The target is the conserved domain protein from Clostridium: MKSVIKILNMNSQKDSKKIQNILIHSTGVIASQTSLIKKEVTVVYDDLSIKIEKIIELIEDLGYLVI
The binder is a nanobody, and its starting sequence is: QVQLVESGGGLVQAGDSLRLSCAASGRTFSKYGMGWFRQALGKEREFVAVISSSGGVTYYTDSVKGRFTISRDNAKNTVYLQMNSLKPEDTAVYYCARLNPLLSGEGLSEEKFDYWGQGTQVTVSS

Backbone model:
């Protein structure tokens, strides 16, 4: 599964690193890539191991607004 | 099903303050961001403010920054809009809505919100 997640307050490389770091430690997430210009993270994940709702929850728990 | 009910609208004078409330039904309120929109007579409904599910992140349209504050109380399933220094241009029906990031749409457009209240009228006289 591949999903693009828009993050309103991902404004700096520090934000990008925090988000990528939580995702790489999540079982079922295979890869992630951020775009600060688009305010997006693209996530490749195994949807038998993790659901998109949990990925969104992990990002929001770090203090980000997913839209 | 989720129901959203706005309250607190009314007729006020320019410079006054008003606090809107939006009561949400259902058990998943704390899992969703919430927003306020408004629609003036003869105009399209426009975004006003949004708050994250935890309440820690807020964002406002430029015309209300510094005057309006969105907040939420997850224990009461309620989102608020504190409106200070009201202007005649703020006259509109105000709607609360639930943000669903999984819906298709751009930015903070109406298409990103899956449940809407009936609206409450705010009228600001000069």
């Amino acid at each position: 599964m591949k999903s693009v997640i828009k993050i309103l307050n991902m404004n700096s490389q520090k934000d990008s690193k925090k988000i990528q770091n939580i995702l790489i430690h999540s079982t079922g997430v295979i890869a992630s890539q951020t775009s600060l210009i688009k305010k997006e993270v693209t996530v490749v994940y195994d949807d038998l191991s993790i659901k998109i709702e949990k990925i969104i929850e992990l990002i929001e728990d770090l203090g980000y607004l997913v839209i | 099903q989720v129901q959203l009910v706005e309250s607190g609208g009314g007729l006020v004078q320019a410079g006054d303050s008003l606090r809107l409330s939006c009561a949400a039904s259902g058990r998943t309120f704390s899992k969703y961001g919430m927003g306020w929109f408004r629609q003036a007579l003869g105009k399209e409904r426009e975004f006003v403010a949004v708050i994250s599910s935890s309440g820690g992140v807020t964002y406002y349209t430029d015309s209300v920054k510094g005057r309006f504050t969105i907040s939420r109380d997850n224990a009461k399933n309620t989102v608020y809009l504190q409106m200070n220094s009201l202007k005649p241009e703020d006259t509109a029906v105000y709607y609360c809505a639930r943000l669903n990031p999984l819906l298709s749409g751009e930015g903070l457009s109406e298409e990103k919100f899956d449940y809407w209240g009936q609206g409450t009228q705010v009228t600001v006289s000069s």

Residues are numbered sequentially along each chain, so the nanobody positions are not Kabat or IMGT numbers. Every structure and every ranking below was computed, not measured; each effect on binding is what an interface score suggested, and no experiment stands behind it.

The site on the target combines a helix with the loop that follows it. The helix offers greasy I52 and I56 alongside acidic E53, E57, E60 and D61. The loop runs out to the end of the chain through G63, Y64, L65, V66 and I67, and L8 and N9 lie nearby. So the surface is an oily patch with a strongly negative edge. In the starting model, the nanobody's CDR2 covered L65 with V50, S52 and V57, while its Y59 sat against L8 and its S53 hydrogen-bonded to E60. From CDR3, L99, P101 and L108 packed against I67, P101 also met V66, and L102 rested on I52, E53 and I56.

The first candidate carried the substitution S to D at position 52, in CDR2. It ranked lower than the starting design, which therefore stayed the running best. S52 had been packing against the target's L65. With aspartate there, the model gave no placement reliable enough to read contacts from. A plausible reason is that a charged side chain is a poor partner for leucine.

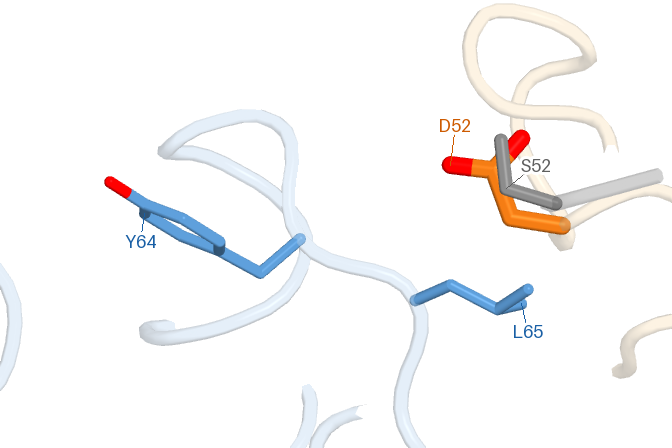
S52D in close-up, with the old side chain in gray, the new one in orange and the target's Y64 and L65 in blue. The close-ups each come from a single predicted structure, whose polar contacts are dashed; some don't hold up in repeat predictions, and the text doesn't count them.

Next came G to S at position 33, in CDR1. This candidate ranked higher and became the running best. G33 had made no lasting contact with the target, and S33 only grazed the target's E60 and L65. The gain may come from a small polar group suiting the border between an acidic residue and a greasy one, though such light contacts explain it only in part.

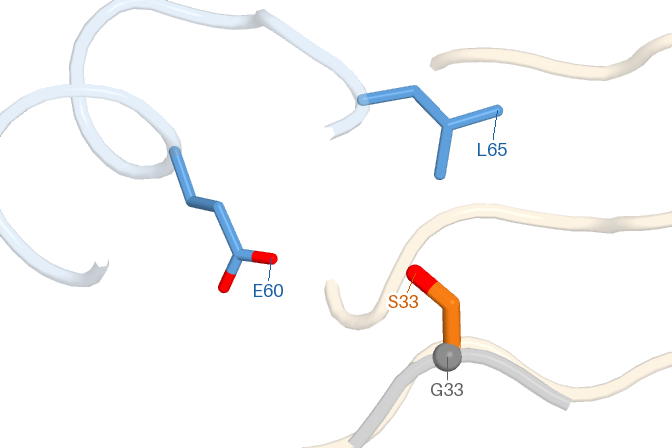
Close-up of G33S with the target's E60 and L65.

The following candidate had Y to S at position 59, at the far end of CDR2. The calculation favored it, and it was carried forward. Y59 had packed against the target's L8, a contact that shrank to a light touch with serine. Meanwhile, V50 and S52 of the binder settled onto the target's L65, contacts seen in the starting model but not in the design just before this one. Perhaps losing the bulky ring let CDR2 sit closer to L65.

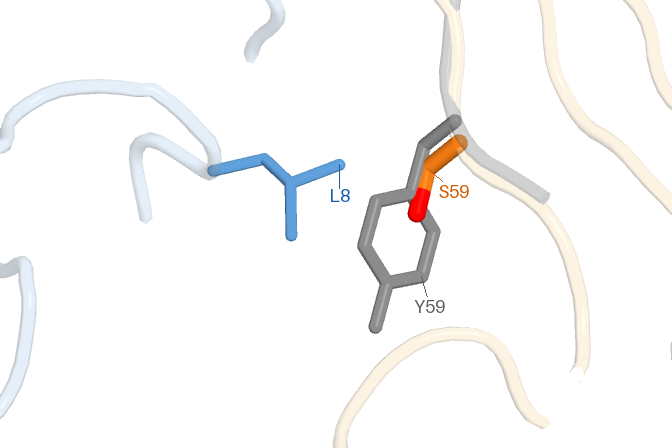
Close-up of Y59S with the target's L8.

Then S to K at position 53, also in CDR2. The substitution was predicted to be beneficial, and it joined the running best. By this stage S53 was only brushing the target's E60. K53 packed along E60 and formed salt bridges with both E60 and D61. Opposite charge is the likely explanation: a positive side chain now faced the negative edge of the site.

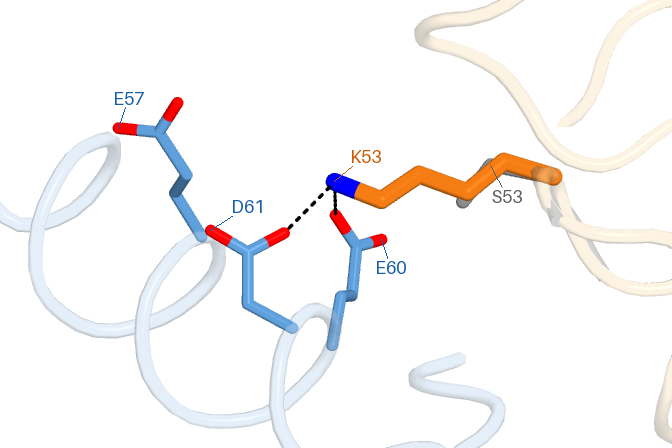
Close-up of S53K with the target's E57, E60 and D61.

The CDR1 candidate K to I at position 31 was inferior by the score, so K31 was kept. The lysine had touched the target's E60 only lightly, and isoleucine made no lasting contact at all. The loss probably reflects a positive charge removed from the neighborhood of an acidic residue, even though the original contact was slim.

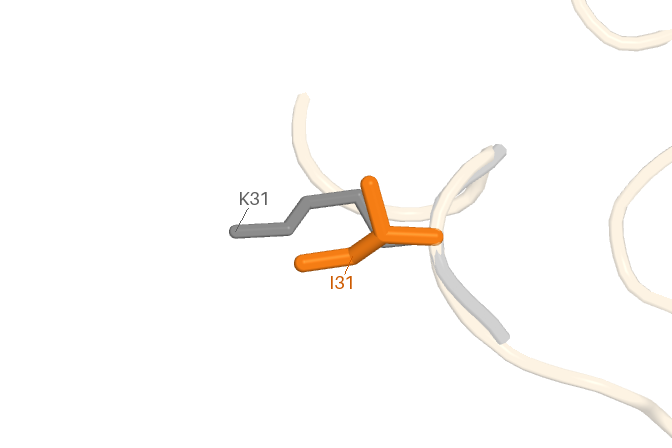
Close-up of K31I, with no target residue near enough to be drawn.

In CDR3, E to P at position 110 was predicted to be neutral, and the running best was left unchanged. Neither the glutamate nor the proline had a steady contact with the target, which fits a position that has little direct say in binding.

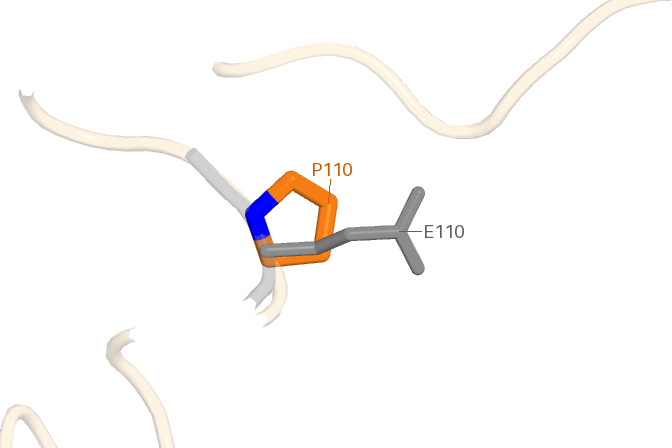
Close-up of E110P, with no target residue near enough to be drawn.

Another CDR3 candidate, S to P at position 104, also came out level with the running best and was not adopted. Here too, neither side chain held on to the target, so swapping one for the other changed nothing at the interface itself.

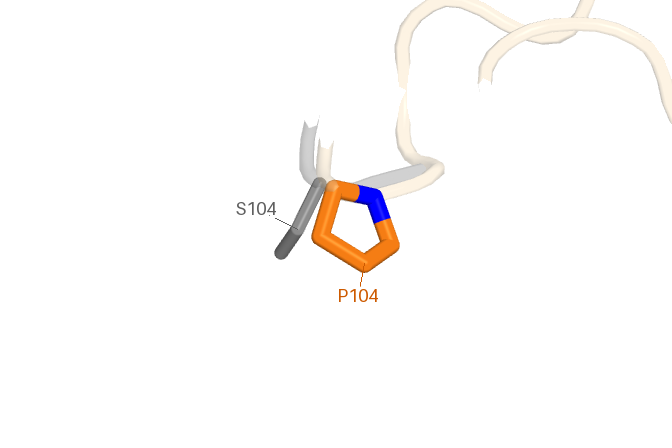
Close-up of S104P, with no target residue near enough to be drawn.

P to V at position 101 moved to the heart of the CDR3 contact. It was disfavored by the calculation, and P101 stayed. By now this proline packed against the target's I56, V66 and I67, and valine reached the same three residues. What changed lay elsewhere: V50 no longer packed on L65, and L102 no longer packed on I56. Both side chains are nonpolar, so greasiness is not the issue; the proline's rigidity may help hold the surrounding contacts in place.

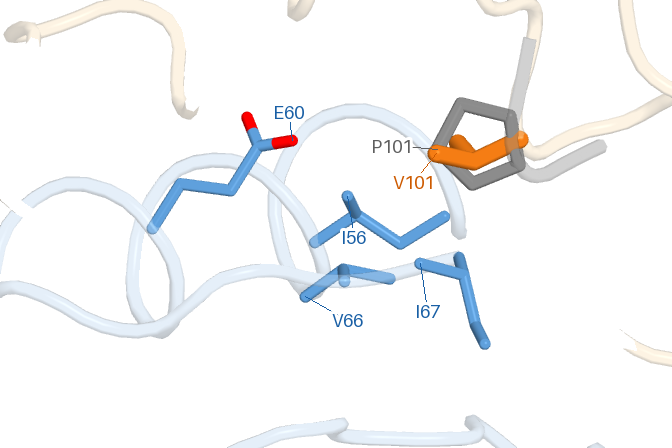
Close-up of P101V with the target's I56, E60, V66 and I67.

The neighboring substitution, L to R at position 102, was expected to reduce affinity, and the running best stood. L102 packed against the target's I52, E53 and I56. R102 gained a salt bridge with E53 but kept only I52 of the two isoleucines. The likely lesson is that the new charge pair did not make up for the lost greasy contact.

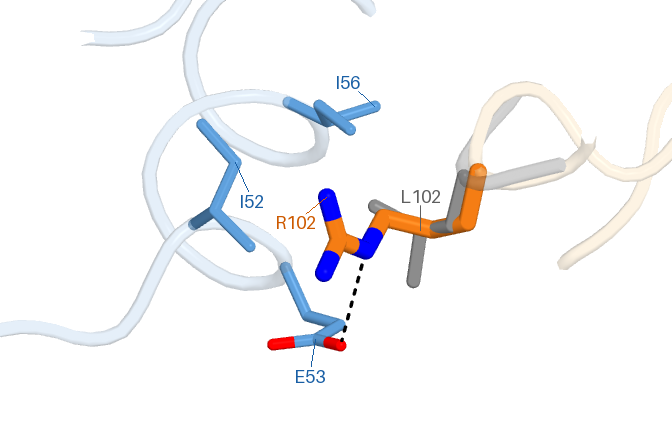
Close-up of L102R with the target's I52, E53 and I56.

Position 52 came up again, this time as S to K. The candidate ranked far lower, and S52 remained. The serine packed on the target's L65, whereas the lysine variant had no placement that could be trusted. Aspartate had also lost ground here, so charge of either sign appears unwelcome beside that leucine.

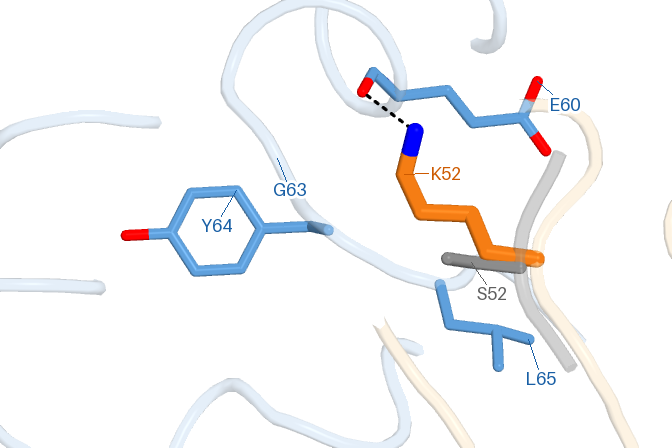
Close-up of S52K with the target's E60, G63, Y64 and L65.

V to E at position 50, at the start of CDR2, was predicted to be strongly deleterious and was not carried forward. V50 packed on the target's L65, a simple greasy pairing. The glutamate variant gave no dependable pose, so its contacts can't be described. A negative charge in place of a nonpolar side chain facing leucine is the probable trouble.

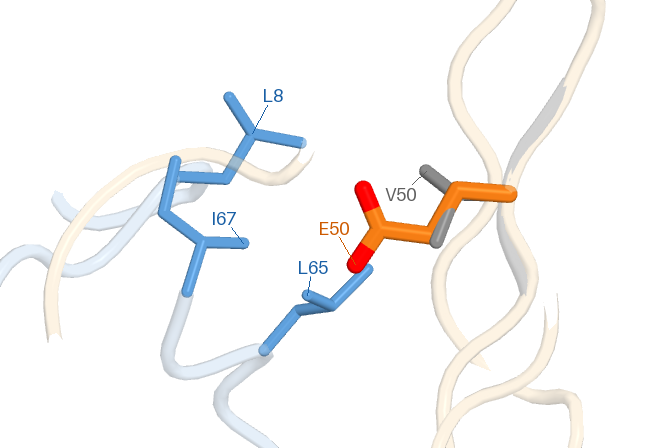
Close-up of V50E, the variant laid onto the earlier design's pose, with the target's L8, L65 and I67.

Back at position 102, L to K ranked lower than the running best, and leucine was retained. The lysine packed on the target's E53 and formed a salt bridge with it, but the leucine's contacts with I52 and I56 both disappeared. As with arginine, pairing with E53 seems to have been worth less than covering the isoleucines.

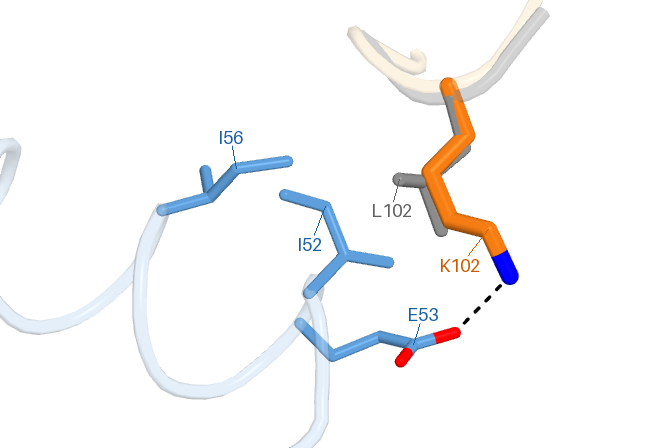
Close-up of L102K with the target's I52, E53 and I56.

L to Y at position 108, late in CDR3, was far inferior by the score, so L108 stayed. The leucine packed on the target's I67. The tyrosine kept that contact and added one with L8, so the contact list looks better while the ranking was much worse. The contacts don't explain this result; the tyrosine's extra bulk or its polar hydroxyl might carry a cost that they don't show.

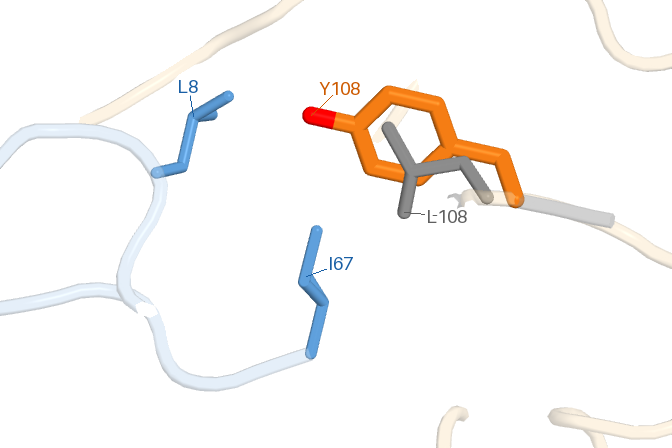
Close-up of L108Y with the target's L8 and I67.

Position 101 returned with P to M. The calculation disfavored it heavily, and the proline was kept. Methionine still packed on the target's I56 and V66 but lost I67. Away from the substitution, S52 let go of L65 and L102 let go of I56. Valine had disturbed neighboring contacts too, so a flexible, longer side chain may simply be an even poorer stand-in for the compact proline.

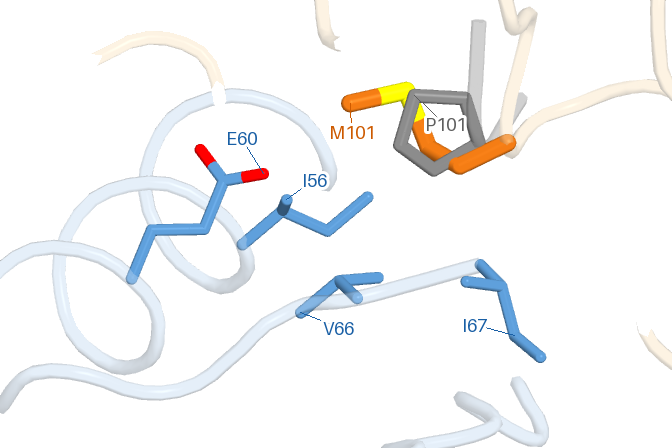
Close-up of P101M with the target's I56, E60, V66 and I67.

In CDR1, S to T at position 33 was expected to reduce affinity, and S33 was retained. The serine brushed the target's L65; the threonine brushed E60, L65 and V66. Yet V50 lost its packing on L65. Threonine keeps the hydroxyl, so its added size is the likelier culprit.

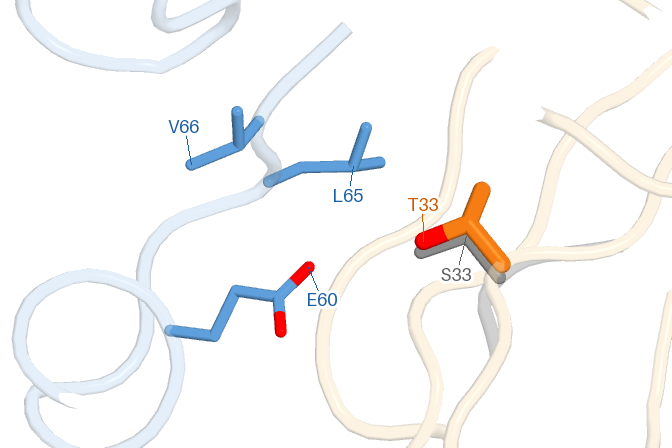
Close-up of S33T with the target's E60, L65 and V66.

L to D at position 102 ranked far lower and left the running best untouched. Where L102 had covered the target's I52, E53 and I56, the aspartate variant had no trustworthy pose. Aspartate is short and polar, and its negative charge would be expected to repel E53, which may be why it fared worse than either positive residue.

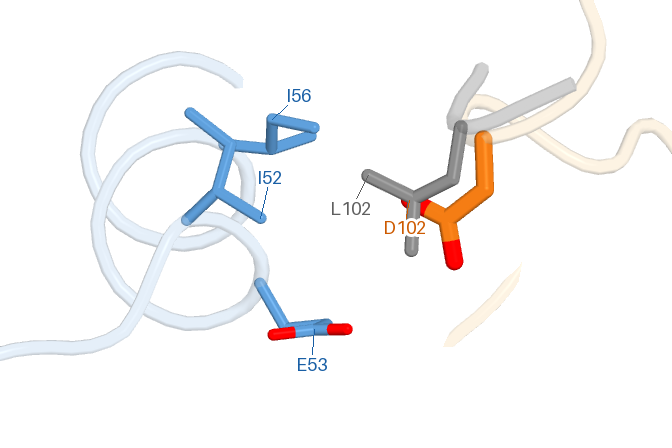
Close-up of L102D with the target's I52, E53 and I56.

The last candidate, S to K at position 33, was predicted to be deleterious, so serine stayed. K33 packed on the target's E60 and L65 and formed a salt bridge with E60, far more contact than S33 had made. However, P101 lost its packing on I56. K53 already engaged E60, so a second lysine there may have added little while its size disturbed the fit.

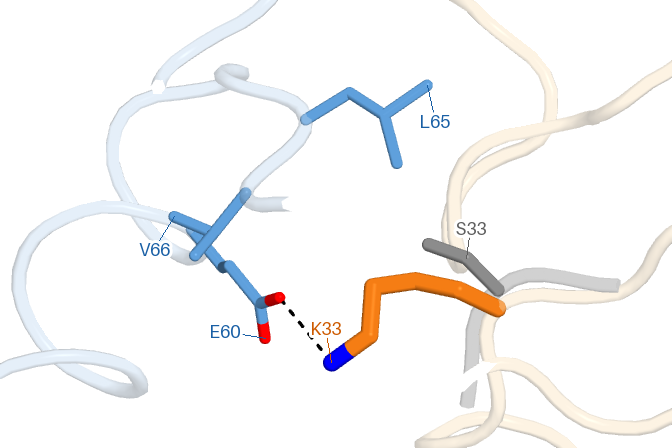
Close-up of S33K with the target's E60, L65 and V66.

The overall best is therefore the starting nanobody with G33S, Y59S and S53K, and it ranked far higher than the start: QVQLVESGGGLVQAGDSLRLSCAASGRTFSKYSMGWFRQALGKEREFVAVISKSGGVTSYTDSVKGRFTISRDNAKNTVYLQMNSLKPEDTAVYYCARLNPLLSGEGLSEEKFDYWGQGTQVTVSS

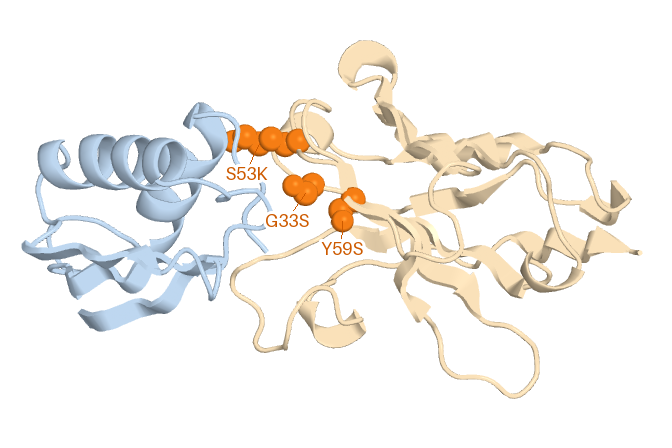
The whole final complex, with the target in pale blue, the binder in pale orange and the side chains that differ from the start as orange spheres.

What does this target want from a binder? The predictions favor a greasy core with positive charge kept to the acidic edge. In CDR3, position 102 wants leucine over I52 and I56; lysine, arginine and aspartate all ranked lower. Position 101 wants proline, since valine and methionine both cost contacts nearby. Position 108 favored leucine over tyrosine, for reasons that remain unclear. L99 also packs on I67 but was never varied.

In CDR2, valine at 50 and small, uncharged serine at 52 suit L65, and charge is best avoided at both. V57 packs on N9 and L65, though it too went untested. Serine was preferred to tyrosine at 59. Lysine belongs at 53, where it can reach E60 and D61, and K31 in CDR1 is worth keeping. Position 33 favors serine over glycine, threonine and lysine, so small and polar is the safest reading. The broader lesson is that a new salt bridge is predicted to help where it displaces little, as at 53, and not where it costs greasy packing, as at 102.